# Minibinder edits against a Bacillaceae general stress protein

The target is a general stress protein 17M-like domain-containing protein from Bacillaceae.

Target sequence: MALQNHPFISADAFVMNKSDVITAVKAYLKHEGYETGSAGEIEGVDLTAANEYHTLFIAAQGNISELEDDLASGNKDDFCKQFVDLLSSHEKNPAKTLVLANPDTPLNRKKTEKIKQALDDLRIVRFWVKEDGSIEWD

Starting binder: SEEEFEKYVKKMSPEDQAEAKKLLAAEEKQQAKLSPERQEKAQKKIEEFMKELFESLKERGIKLGGKTFIIVLKVIFILALEDDD

Predicted complex (target, then binder):
């Protein structure tokens, strides 16, 4: 029997690694009619997607590492790294739509809400990955 | 740190330099409204973010345009004032 989420923890603290975030985003975009591709050697981009009208550069983060090495480094400012990485793509490709993909947790939502205008000024779309793998975007 | 910030800002256009200084002044004004403990925490967050930023830019060989750097400063300053609740 799989362990159930604890009611006192799981509501705000579900975890998803980066690979799971990428998988969910890829599935969503394919369902929406995009052709997905690897980022190749584009620094700071984990996934590309395109349809007739749009090309998306997606930077994804989980809220837990697949390898336990984040414990030593302190994973406190992974948003800063994700943000800077995606901005380097913006500097080189200002006409592309940039996407930050993150697990939909209250912590991530609160942080993004405070900087929503800055993200909009940079034309950065947010993909929110639910525990069940579904996507909400804004 | 302020020294690294000023070195980076000096390479920007005069218009962008003025905007960066305006943002710094506004951040200091907002921090002055906080308790001493929260002021120290906010300043530490800014220092950590700026360190991560400059290390990542150097590692990748990237220079941000002045307008993008200004937006990044806004993000860092907003997040530094965030209450950790």

Nothing here was tested at the bench; all structures and outcomes are model predictions.

## Trial 1: L64E + I78M

The binder's Leu64, in a loop, grazes target Leu87 and Glu91, while Ile78 in helix 4 rests against target Lys114 and Ile115. The pair scores far below the starting design, which remains the current lead. The model cannot place the variant reliably. Glu64 might be repelled by Glu91, but neither edit can be singled out.

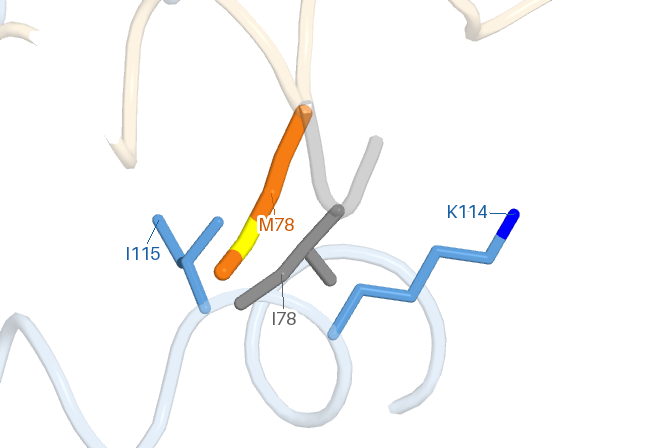
I78M near target Lys114 and Ile115, with the old side chain in gray, the new one in orange and target residues in blue. Here and below, any dashes link polar atoms that lie close in one sampled model; some don't hold up in repeat predictions, and the text doesn't count them.

## Trial 2: L64A + V75I

Leu64, at the edge of target Leu87 and Glu91, shrinks to alanine, and helix 4's Val75, seated against target Phe83 and Ile115, gains a carbon. By the model, this variant is much less likely to bind, and it is dropped. Its position on the target is uncertain; lost loop bulk or crowding by Ile75 could each be responsible.

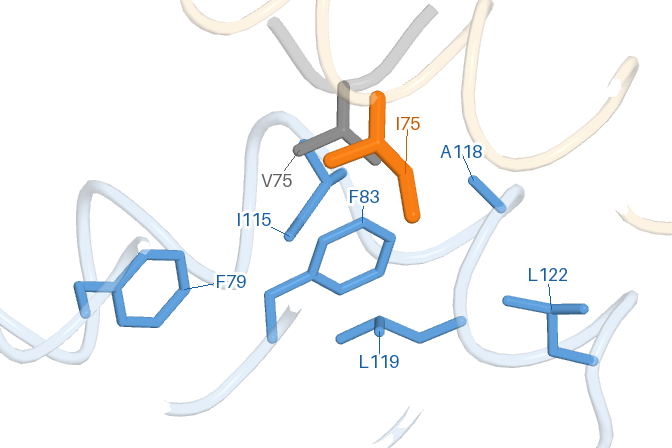
V75I among target Phe79, Phe83, Ile115 and Ala118.

## Trial 3: R60L

Arg60, in binder helix 3, forms salt bridges with target Glu43 and Asp85, although it also lies near the positive Lys81. Leucine comes out behind in the prediction and is not kept. No dependable binding arrangement emerges, plausibly because an uncharged side chain cannot pair with either acid.

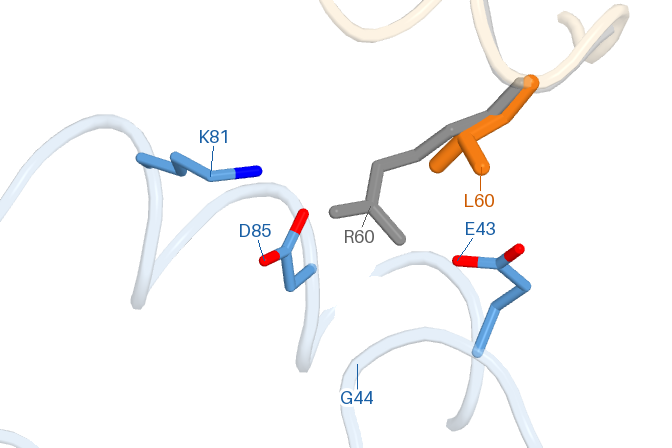
R60L, overlaid on the earlier design's pose, near target Glu43, Lys81 and Asp85.

## Trial 4: F49L + I71V

The binder's Phe49 (helix 3) lies against target Cys80, and Ile71 (helix 4) against target Ala118 and Leu122. Together the edits are expected to hurt badly, so the current lead stands. The modelled complex is too uncertain to read. Both edits trim hydrophobic side chains, which may loosen the two helices at once.

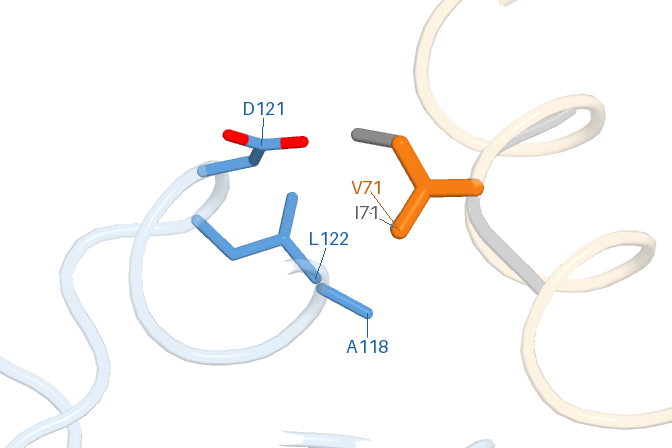
I71V beside target Ala118, Asp121 and Leu122.

## Trial 5: E3K + E52Y

Glu3, in binder helix 1, has no lasting contact with the target, and Glu52 in helix 3 only brushes target Cys80. The variant comes out ahead in the prediction and becomes the current lead. Tyr52 lies against target Lys81 and Val84, while Lys3 stays off the interface. A ring covering these side chains is the likelier explanation, though the edits are not tested separately.

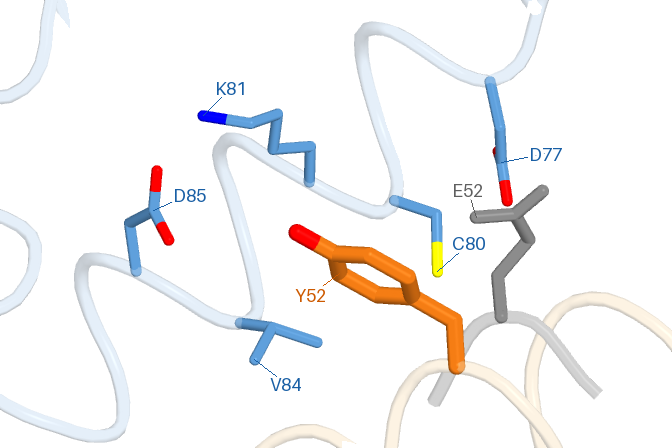
E52Y facing target Cys80, Lys81, Val84 and Asp85.

## Trial 6: L64A

In the current lead, the binder's Leu64 leans on target Glu91. Alanine alone scores below it and is discarded. Ala64 loses that contact, suggesting that this loop position needs a longer side chain. The edit may therefore explain part of the drop in trial 2, although the background differs.

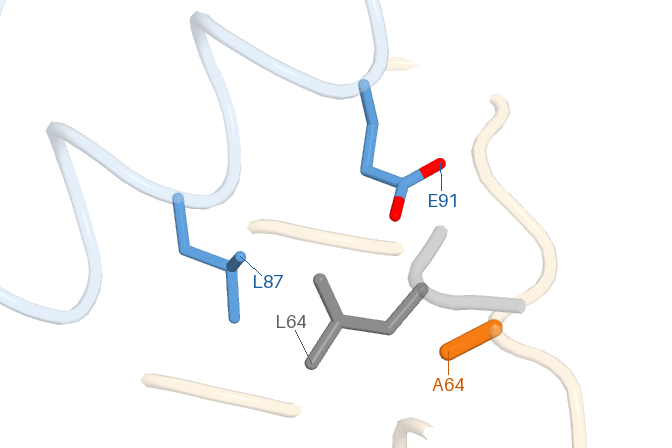
L64A near target Leu87 and Glu91.

## Trial 7: L64M

The same leucine, against target Glu91, becomes methionine. The prediction is essentially unchanged, and Leu64 stays. Met64 preserves the contact, so nonpolar reach seems to matter more than exact shape.

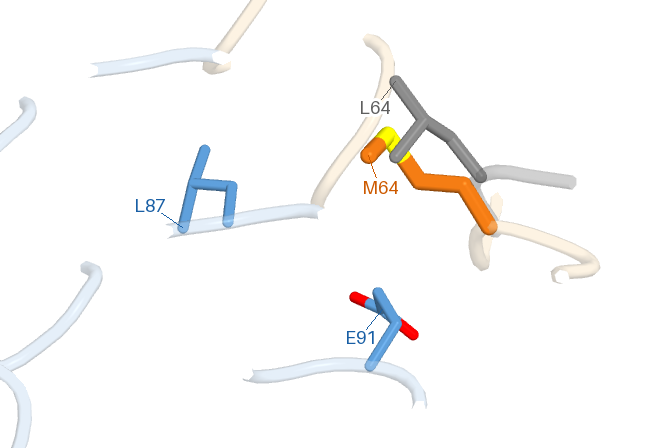
L64M near target Leu87 and Glu91.

## Trial 8: F49Y + L79Y

The binder's Phe49 touches target Asp77 and Cys80, and its Leu79, in helix 4, touches target Phe79 and Ile115. The double tyrosine variant scores level with the current lead and is not adopted.

Tyr49 keeps Cys80 and hydrogen-bonds to target Asp78. Tyr79 adds target Cys80 and Lys111, with a hydrogen bond to the latter's backbone, and binder Glu48 gains a salt bridge to target Lys81. The extra contacts bring no net predicted gain, perhaps because the polar groups must give up water to make them.

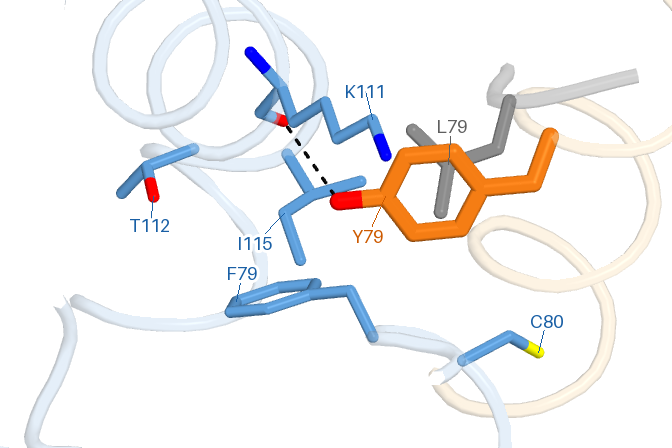
L79Y among target Phe79, Cys80, Lys111 and Ile115.

## Trial 9: F49G + Y52L

Both helix 3 rings are replaced: Phe49, on target Asp77 and Cys80, and Tyr52, on target Lys81 and Val84. The model rates the result less likely to bind, and both rings stay. Gly49 no longer reaches the target, and Leu52 retains only Lys81. A new hydrogen bond from binder Ser56 to target Asp85 apparently cannot offset the lost coverage, and glycine may also destabilize the helix.

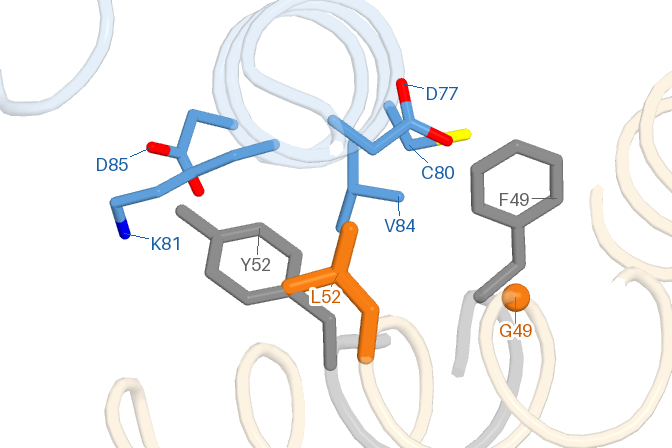
Y52L and F49G opposite target Asp77, Cys80, Lys81 and Val84.

## Trial 10: E59K

Glu59, in binder helix 3, makes no consistent contact with the target. Reversing its charge is expected to help, and this variant takes over as the current lead. Lys59 forms a salt bridge with Glu43 in a target loop. The gain probably comes from offering that acid an opposite charge in place of a matching one.

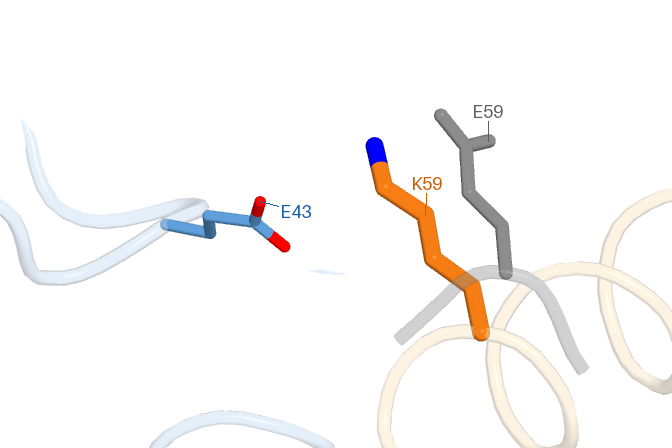
E59K with target Glu43.

## Trial 11: R60S + T68V

The binder's Arg60 now pairs with target Glu43, lies against Ser88 and makes a backbone hydrogen bond to Lys92. Thr68, in helix 4, skims target Leu87, Glu91 and Leu122. The combination falls behind in the prediction and is set aside. Val68 settles against Leu122, but Ser60 only grazes Ser88 and Lys92. Losing arginine is the likelier cause, given trial 3.

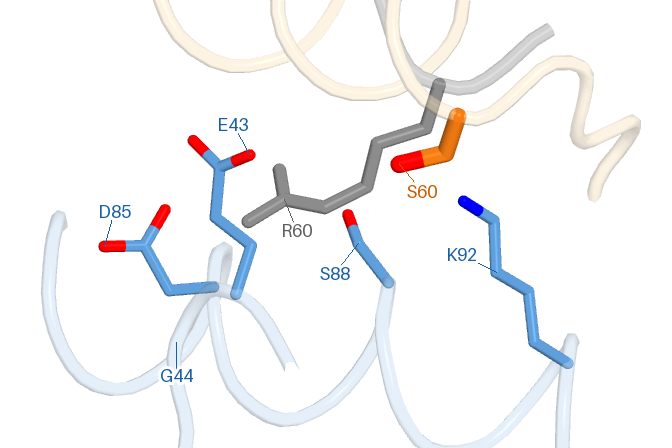
R60S near target Glu43, Asp85, Ser88 and Lys92.

## Trial 12: I78S

The binder's Ile78 sits against target Lys114 and Ile115. Serine is expected neither to help nor to hurt, and the current lead keeps isoleucine. Ser78 hardly reaches either residue, which suggests that this contact contributes little.

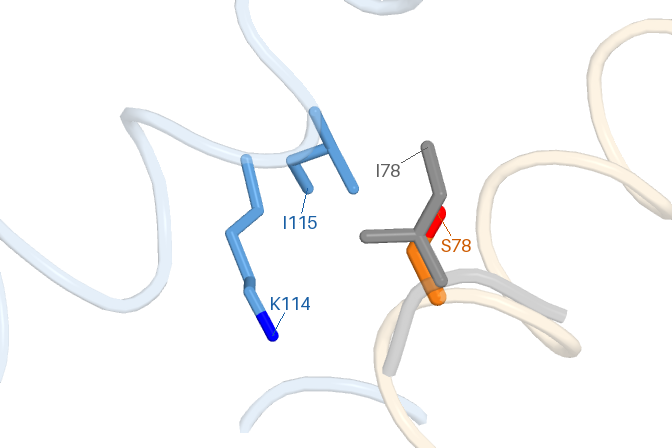
I78S beside target Lys114 and Ile115.

## Trial 13: R60S + V72F

Arg60, which engages target Glu43, Ser88 and Lys92, again becomes serine, while helix 4's Val72, on target Phe83, becomes phenylalanine. This variant scores below the current lead and is not carried forward. Ser60 keeps only a faint touch on Lys92. Phe72 meets target Val84 and Leu87 instead of Phe83, and binder Thr68 hydrogen-bonds to target Glu91. The missing arginine is again a suspect, leaving the effect of Phe72 unresolved.

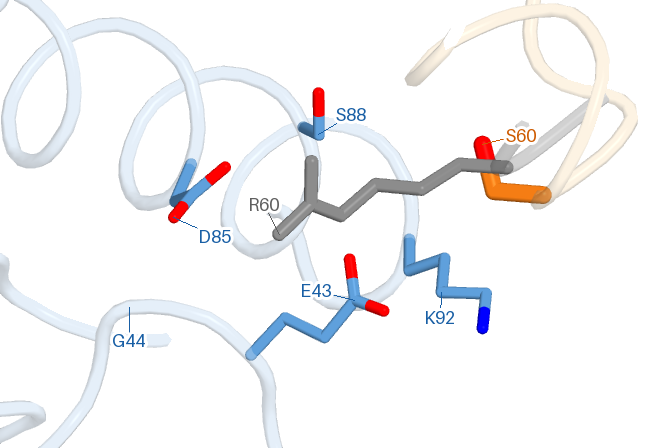
R60S near target Glu43, Asp85, Ser88 and Lys92.

## Trial 14: L79Q

The binder's Leu79 rests on the target's Phe79. Glutamine makes binding less likely, by the model, so leucine stays. Gln79 still touches Phe79 and adds target Cys80, but a polar amide probably suits this nonpolar patch poorly. Tyrosine, tolerated alongside F49Y, at least offers a hydrophobic ring.

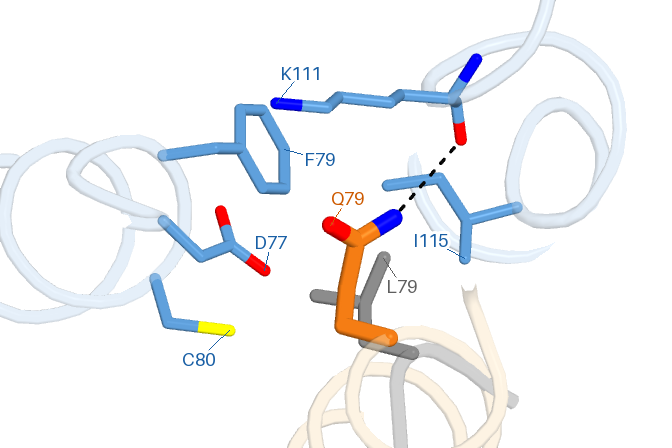
L79Q near target Phe79, Cys80, Lys111 and Ile115.

## Trial 15: I71V

The binder's Ile71, against target Ala118 and Leu122, loses one carbon. The edit is expected to hurt and is dropped. Val71 keeps both partners, and binder Arg60 gains a hydrogen bond to target Ser88, so the contacts alone do not explain the loss. Valine may fill the space less snugly, which could also have contributed in trial 4.

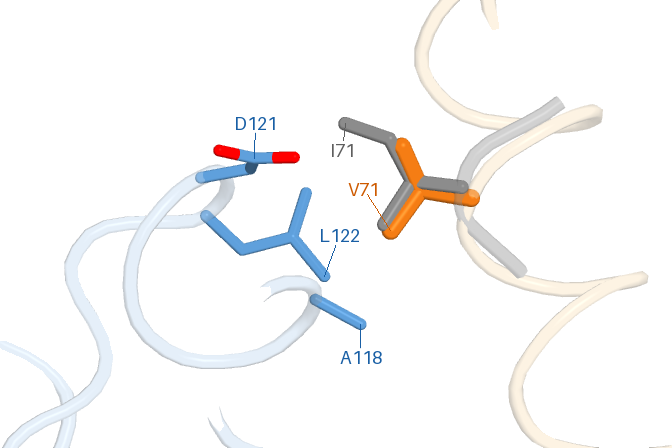
I71V beside target Ala118, Asp121 and Leu122.

## Trial 16: E82I

Glu82, in the binder's tail after helix 4, forms a salt bridge with target Lys114. Isoleucine scores above the current lead, and the variant replaces it. Ile82 lies against target Lys111 and Lys114, while binder Arg60 loses its salt bridge to target Glu43. Covering the lysines' hydrocarbon stems may be worth more here than a charge pair exposed to water.

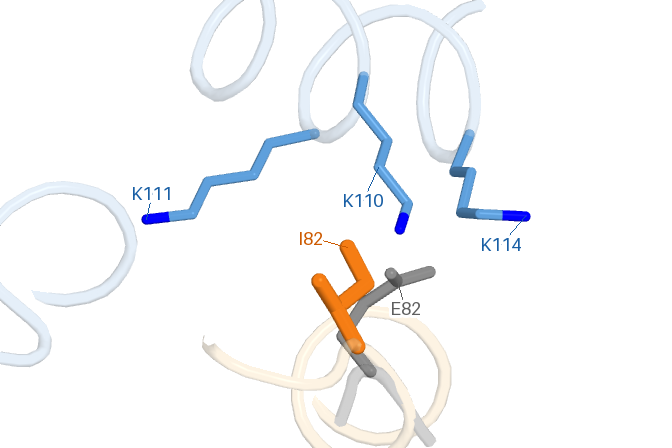
E82I near target Lys110, Lys111 and Lys114.

## Trial 17: G65S

Gly65, in the binder loop before helix 4, has no persistent target contact in the current lead. Serine makes no real difference to the prediction, and glycine is retained. Ser65 also stays clear of the target, so the loop appears to tolerate a small side chain.

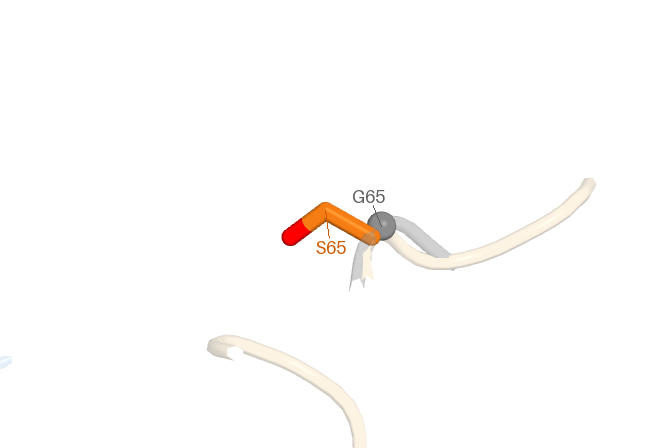
G65S, with no target residue near enough to be drawn.

## Final design: E3K + E52Y + E59K + E82I

The best design is the one from trial 16. By the model, it is far more likely to bind than the starting design, and its interface is predicted with confidence.

Final binder: SEKEFEKYVKKMSPEDQAEAKKLLAAEEKQQAKLSPERQEKAQKKIEEFMKYLFESLKKRGIKLGGKTFIIVLKVIFILALIDDD

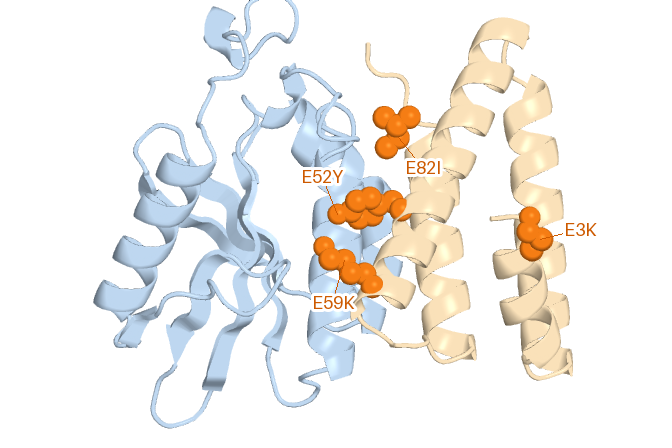
The final complex, with the target in pale blue, the binder in pale orange and the changed side chains as orange spheres.

## What the target wants from a binder

The predictions favor hydrophobic side chains along binder helix 4. Ile71 meets target Ala118 and Leu122, Val72 and Val75 cover target Phe83, and Val75 and Leu79 reach target Ile115, with Leu79 also on target Phe79. Beyond the helix, isoleucine is preferred to glutamate at position 82, against target Lys111 and Lys114.

On helix 3, they favor rings at 49 and 52, which together with Leu53 cover the target surface around Cys80, Lys81 and Val84. Positive side chains suit 59 and 60: in the final model, Lys59 pairs with target Glu43 and Arg60 with target Asp85. Loop position 64 wants the reach of leucine or methionine toward target Glu91, while positions 65 and 78 tolerate serine.

The predictions argue against shortening binder residues 64 or 71, putting glutamine at 79, removing both helix 3 rings or giving up Arg60. Additional hydrogen bonds and salt bridges do not by themselves ensure a better predicted outcome.